A nanobody against a thioredoxin family protein from Thermoproteota

The starting design is a 121-residue nanobody that meets its target with all three CDR loops and one framework residue. The structures are computed, as are all effects on binding, and none has been checked by experiment.

Target sequence: MTSGVDGGEGVVRLRLVCRSGDYWCYTLRSWFNEVKDILEGEYNVKLELAEEPNEEVEAPLIVDESGDIVVAGVPEEPGYLIEELKLYLDRRFYPSSRDISSRQG

Starting nanobody: QVQLQESGGGLVQAGGSLRLSCAASRSSSVIVKMNWYRQPPGMQRELVATITIADLTTYADSVKGRFTISRDRARNTVYLQMNSLKPEDTGVYYCNAGAARGYSTEPDDYWGQGTQVTVSS

The predicted pose of the binder on its target:
Amino acid sequence: MTSGVDGGEGVVRLRLVCRSGDYWCYTLRSWFNEVKDILEGEYNVKLELAEEPNEEVEAPLIVDESGDIVVAGVPEEPGYLIEELKLYLDRRFYPSSRDISSRQG
Amino acid sequence: QVQLQESGGGLVQAGGSLRLSCAASRSSSVIVKMNWYRQPPGMQRELVATITIADLTTYADSVKGRFTISRDRARNTVYLQMNSLKPEDTGVYYCNAGAARGYSTEPDDYWGQGTQVTVSS
Repeated sequence: MTSGVDGGEGVVRLRLVCRSGDYWCYTLRSWFNEVKDILEGEYNVKLELAEEPNEEVEAPLIVDESGDIVVAGVPEEPGYLIEELKLYLDRRFYPSSRDISSRQG
Repeated sequence: QVQLQESGGGLVQAGGSLRLSCAASRSSSVIVKMNWYRQPPGMQRELVATITIADLTTYADSVKGRFTISRDRARNTVYLQMNSLKPEDTGVYYCNAGAARGYSTEPDDYWGQGTQVTVSS
């Protein structure tokens, strides 16, 4: 129940790996911006998405600062993007909490 | 496919320094982590240092404060600065990259051929 955002700097920093000027990268960033507020409210965090240009990549990739892959390619709809981001945020903030009280961690 | 080439190994006296380099080829695979491993004589390969796509670094306890991992994005090259070397640092040092393909969330591992570091007492 209690948010950890105040003292913990609850900021999730993601990197969007894309070719410069790639239309699909623009689409993915646009969808991210549309869903950002919903997820920030649900998880009580701040989400940041920084560009990481890579002229060799064949499809967009969203990774976190630790190098974990969050989204590979472009989801068919913004709703699938929400679900992939939720899976990542659950894993990051509520690992192994399904069988145990999550208030510990 | 990511190709990795290490360089900078050699023979050095205890207390000395070496700088290893790992040049990565450009590819459609995205390097999300670069690691240095080492294999001491007659022992298993062990992780020494990691640097992520966001420049976060981690180190094995045995090298903290002595080794520094860094990278040059323009040259697609990762470095391992090794100071205050000890005979126990002797081994073959390998560069390893964890890399993602654009349609898969399962990263692949790529390995260099290794560079020998020998620290004499």

Numbering runs sequentially along each chain, without an antibody scheme. In CDR1, V30 nestles against the target's V17, V57 and L61. In CDR2, I53 lies on target E52 and V63, while T52 hydrogen bonds to the backbone of target E65. CDR3 gathers around target A59, L61 and I69, and framework R73 forms a salt bridge with target E52. Each variant is built from and compared with the incumbent, the best design so far.

The first mutation is K to R at position 33, in CDR1, and the modelled interaction gets much weaker. The lysine only grazes target S66. With arginine, the nanobody has no reliable pose, so there are no contacts to explain the loss. The starting design stays.

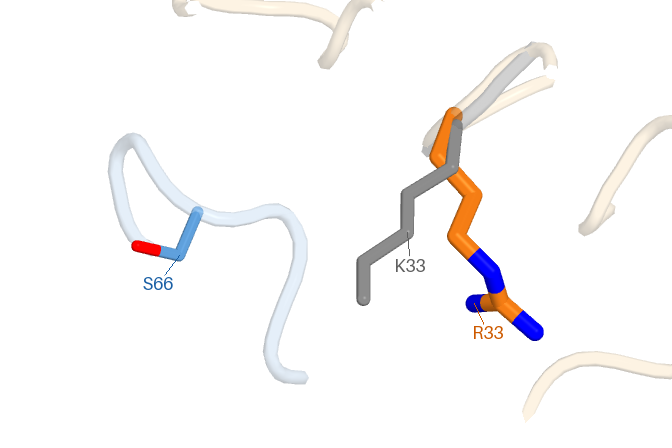
K to R at position 33, laid onto the incumbent's pose near target S66, with the old side chain gray, the new one orange and target residues blue. These views use one predicted model apiece and draw its polar contacts as dashes; the discussion ignores those that don't recur across predictions.

With G to A at position 102, in CDR3, the modelled interaction gets much stronger. Glycine brushes target A59, L61 and A72, whereas alanine settles on A59, and the nanobody's Y103 gains a backbone hydrogen bond with target A72. Packing loosens at nanobody A54, A100 and T105. Alanine restricts the backbone more than glycine, so it may steady the loop as well as fill space. This variant becomes the incumbent.

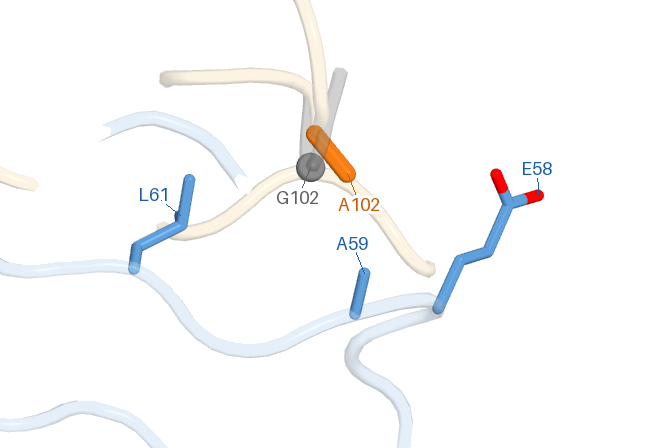
G to A at position 102, beside target E58, A59 and L61.

Next come R to K at position 26, S to R at position 27 and R to V at position 101. The modelled interaction weakens sharply. In the incumbent, R26 rests on target E56, S27 skims it, and R101 skims target L61. The variant lacks a dependable pose, and no one mutation can be blamed.

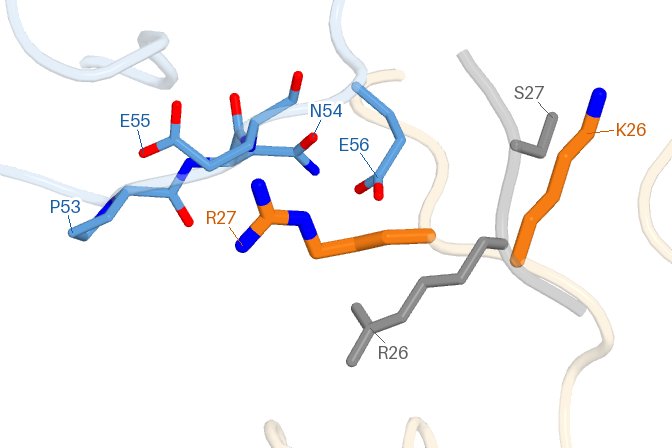
R to K at position 26 and S to R at position 27, laid onto the incumbent's pose near target E55 and E56.

Combining S to R at position 29, K to R at position 33 and T to K at position 105 makes the modelled interaction stronger. Position 29 has no steady contact before or after. R33 goes beyond lysine's light touch, hydrogen bonding to the backbone of target S66 and G67 and forming a salt bridge with D68. In CDR3, where threonine only brushed target I69, K105 lies along it, hydrogen bonds to the V70 backbone and pairs with E84. Nanobody A102 moves from target A59 to E58, while S28's packing and Y103's backbone bond are lost.

Both long, positive side chains find acidic partners, a plausible source of the gain, though this variant cannot divide the credit. R33 fared badly alone in the starting design, so its value seems to depend on context. All three mutations are carried forward.

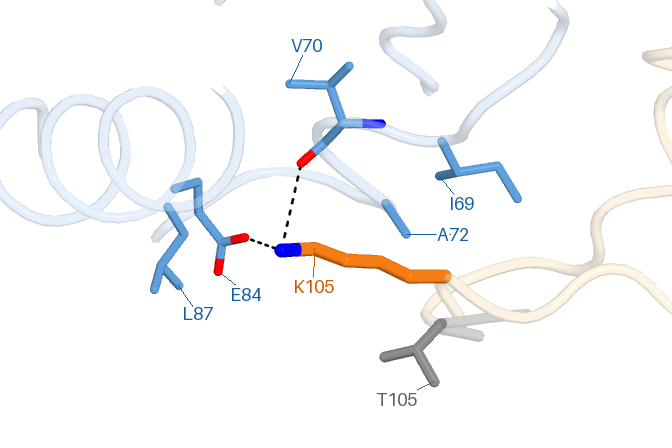
T to K at position 105, among target I69, V70, A72, E84 and L87.

Changing K to W at position 105 leaves the modelled interaction far weaker. Tryptophan leans on target V71 and E84, but the salt bridge and the V70 hydrogen bond disappear. The pose shifts, and nanobody A102 leaves target E58. Bulk appears a poor substitute for charge here.

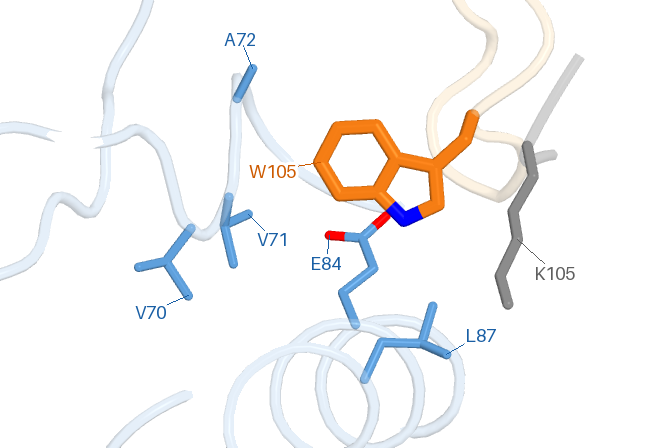
K to W at position 105, with the incumbent laid onto the new pose near target V70, V71 and E84.

The reversion K to T at position 105 also makes the modelled interaction much weaker. The short threonine keeps none of lysine's contacts with target I69, V70 and E84, and the pose moves. Because nothing else is mutated, this shows that the incumbent depends on K105 in the predictions.

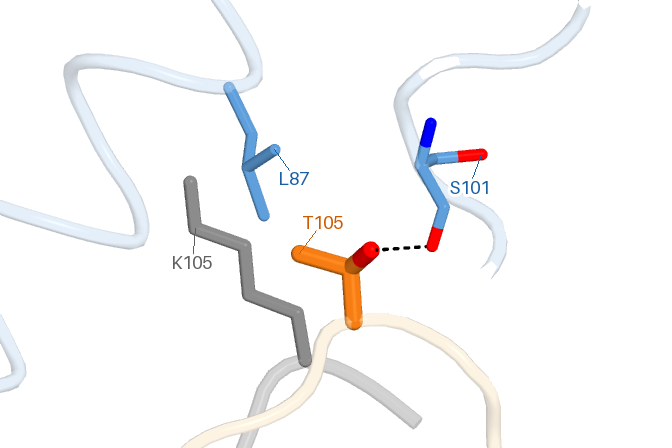
K to T at position 105, with the incumbent laid onto the new pose near target L87 and S101.

A variant with V to I at position 30, Y to E at position 103 and K to Y at position 105 has a weaker modelled interaction. I30 keeps valine's hydrophobic partners. E103 largely gives up tyrosine's packing on target A59 and G73. Y105 spreads over target I69 through A72 and hydrogen bonds to E84 and the A72 backbone, but cannot form a salt bridge. Either CDR3 mutation could be responsible.

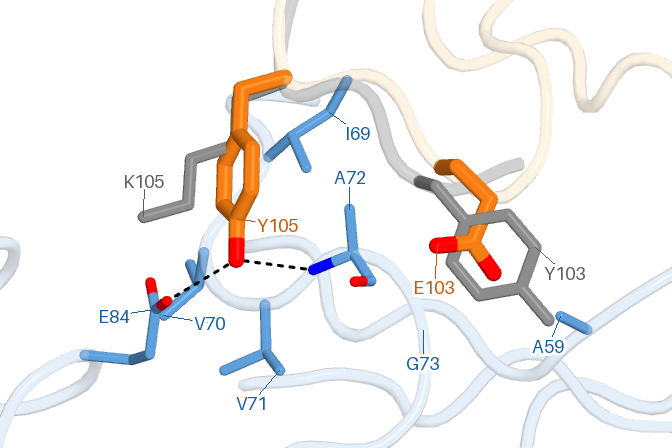
K to Y at position 105 and Y to E at position 103, with target A59, I69 through G73, and E84.

After R to Q at position 26, S to Y at position 28 and S to V at position 104, the modelled interaction is far weaker. Q26 loosens arginine's hold on target E56. Y28, like serine, only skirts target E56 and E58, and position 104 stays marginal to target I69 and A72. Losing a positive charge beside an acidic loop may hurt, but such small contact changes hardly explain so large a drop.

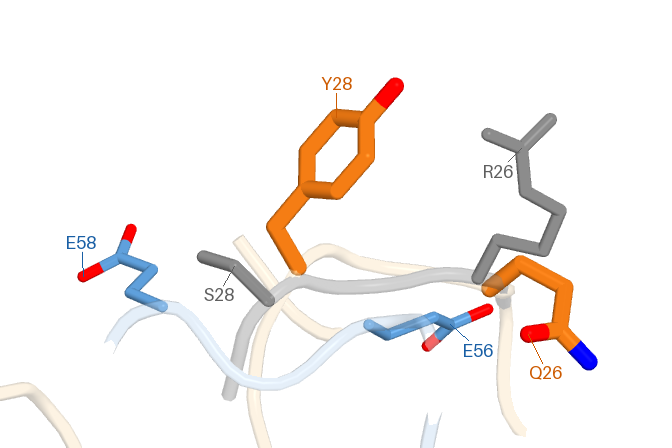
S to Y at position 28 and R to Q at position 26, near target E56 and E58.

Together, V to L at position 30, A to Q at position 54 and L to R at position 56 greatly weaken the modelled interaction. V30 had filled the target's hydrophobic patch, and A54 and L56 of CDR2 had rested on target E65. All three replacements are larger, so crowding is possible, but the pose is too uncertain to tell.

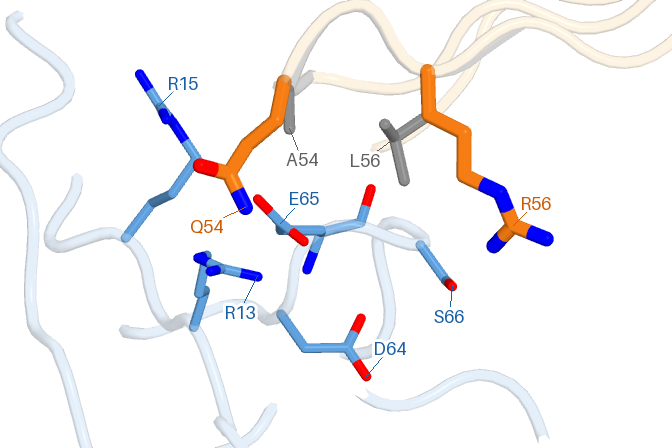
A to Q at position 54 and L to R at position 56, laid onto the incumbent's pose near target R15, E65 and S66.

On its own, Y to I at position 103 makes the modelled interaction much weaker. Tyrosine lies against target A59 and G73, and with isoleucine no credible pose emerges. Those small target residues may offer a surface that suits a flat ring better than a branched side chain.

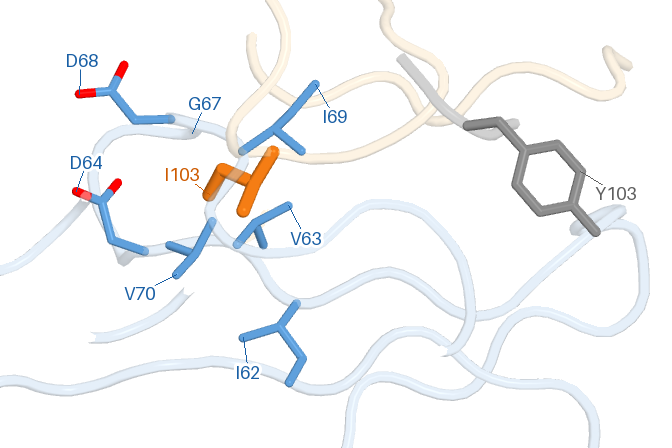
Y to I at position 103, laid onto the incumbent's pose, with target I62 through D64 and G67 through V70.

The modelled interaction gets weaker with R to L at position 29, R to K at position 33 and K to I at position 105. Position 29 still has no steady partner. K33 merely grazes target S66, and I105 keeps only the packing on target I69. The salt bridges to target D68 and E84 both go, along with the accompanying backbone bonds and nanobody S27's bond to target E56. These polar losses probably account for the decline.

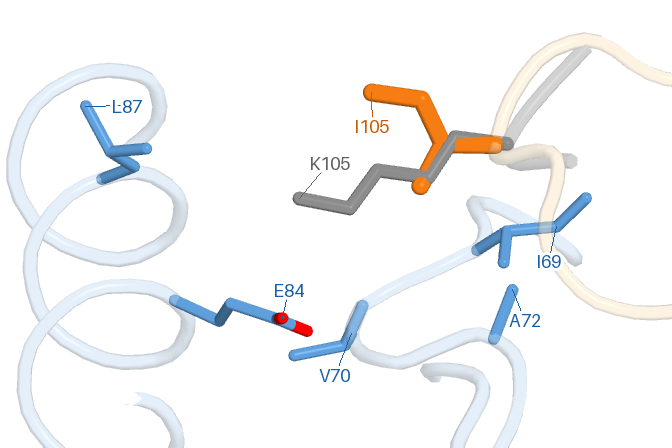
K to I at position 105, among target I69, V70, A72, E84 and L87.

For A to T at position 54, the modelled interaction is much weaker. Threonine keeps alanine's contact with target E65, adds a hydrogen bond to its backbone and reaches target R15. These gains do not explain the result, a reminder that more contacts need not mean a better design.

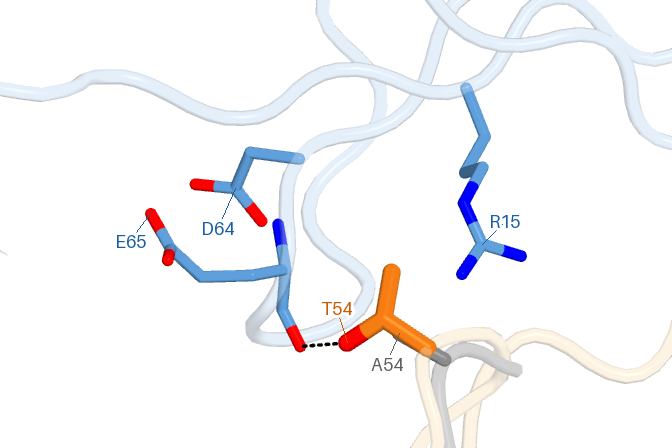
A to T at position 54, beside target R15, D64 and E65.

Making V to I at position 30, V to I at position 32 and R to K at position 33 weakens the modelled interaction. I30 again matches valine's contacts, and I32 adds target I69 to valine's contact with G67. K33, however, loses the salt bridge to target D68 and the bonds to the S66 and G67 backbone. Arginine's broad tip can donate several hydrogen bonds at once, and the extra packing may not repay their loss.

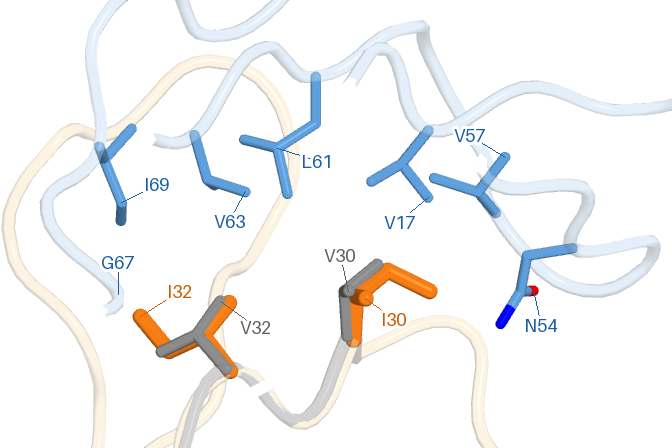
V to I at positions 30 and 32, near target V17, V57, L61, G67 and I69.

With S to K at position 28, the modelled interaction is essentially unchanged. Both side chains only skim target E56, V57 and E58. A positive charge near acidic residues seems to offer little unless it engages them, and the incumbent stays.

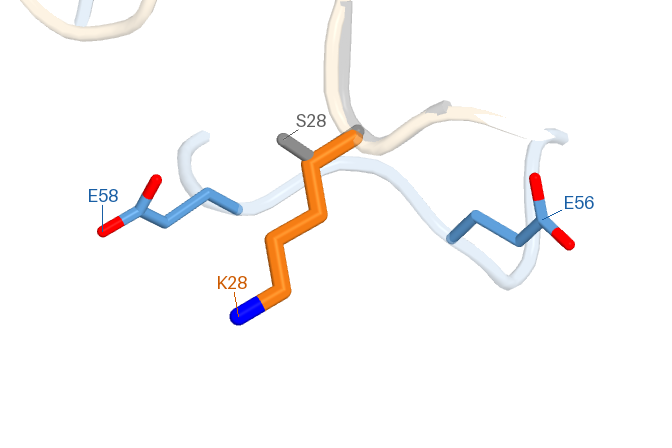
S to K at position 28, near target E56 and E58.

Introducing R to L at position 33, Y to D at position 103 and S to A at position 104 makes the modelled interaction far weaker. No trustworthy pose remains. Leucine cannot reproduce arginine's bonds to target S66 through D68, and aspartate lacks the ring that covered target A59 and G73, so either may contribute. S104 had little contact to lose.

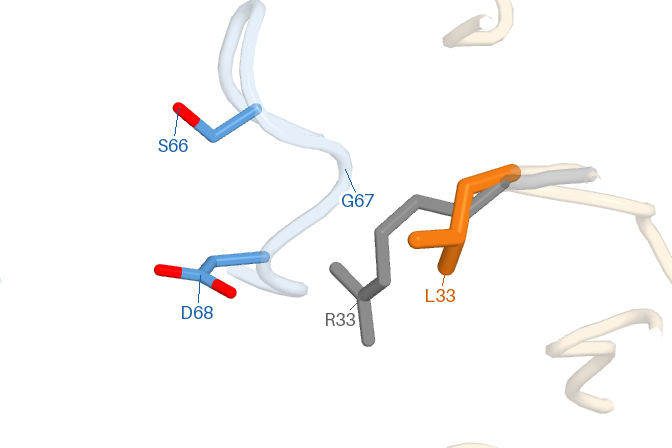
R to L at position 33, laid onto the incumbent's pose beside target S66, G67 and D68.

With I to N at position 53, A to Y at position 54 and K to Q at position 105, the modelled interaction gets much weaker. The pose is again unresolved. The mutations make the residue on target V63 polar, enlarge the one on E65 and remove the charge facing E84, and their effects cannot be separated.

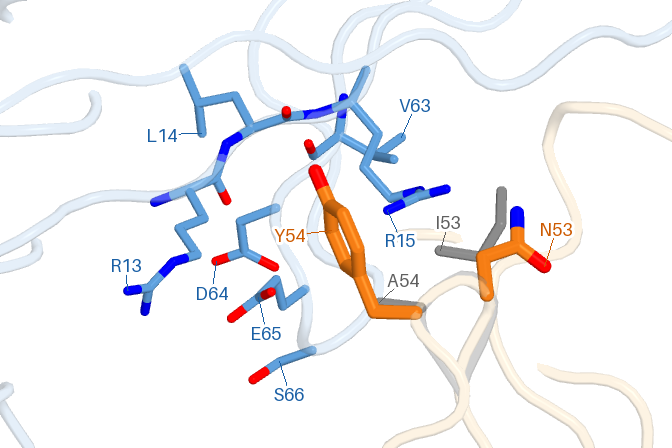
A to Y at position 54 and I to N at position 53, laid onto the incumbent's pose near target R15, V63 and E65.

The best design overall carries R29, R33, A102 and K105. Its pose is predicted with confidence, and its modelled interaction is much stronger than that of the start.

Final nanobody: QVQLQESGGGLVQAGGSLRLSCAASRSSRVIVRMNWYRQPPGMQRELVATITIADLTTYADSVKGRFTISRDRARNTVYLQMNSLKPEDTGVYYCNAGAARAYSKEPDDYWGQGTQVTVSS

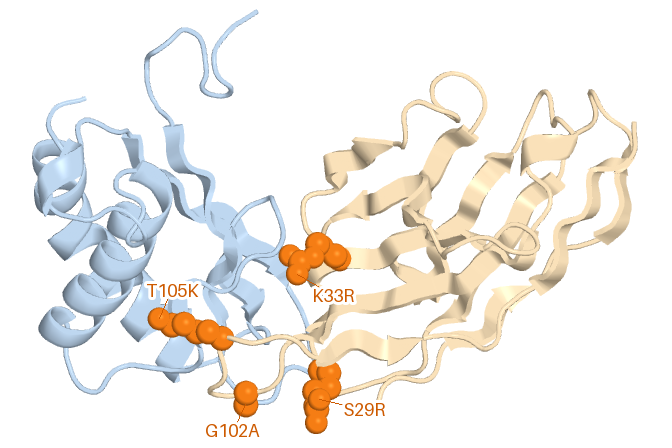
The final complex, with the target pale blue, the nanobody pale orange and side chains that differ from the start as orange spheres.

The predictions favor a binder that covers this target's hydrophobic strand residues and reaches the surrounding acids with long, positive side chains. The clearest preferences are in CDR3: alanine over glycine at 102, tyrosine at 103 against target A59 and G73, and lysine at 105 spanning target I69, V70 and E84. Alongside these, arginine at 33 appears suited to the target's S66 to D68 loop, though it was never shown to help alone. Nanobody V30, I53, A100 and P107 supply hydrophobic packing and R73 pairs with target E52, but none was tested singly. R29 makes no steady contact, and position 28 accepts serine or lysine.

The predictions argue against uncharged replacements at 105, against giving up the ring at 103 and against enlarging A54. Added bulk or extra contacts did not rescue any variant that gave up the salt bridge to target D68 or E84.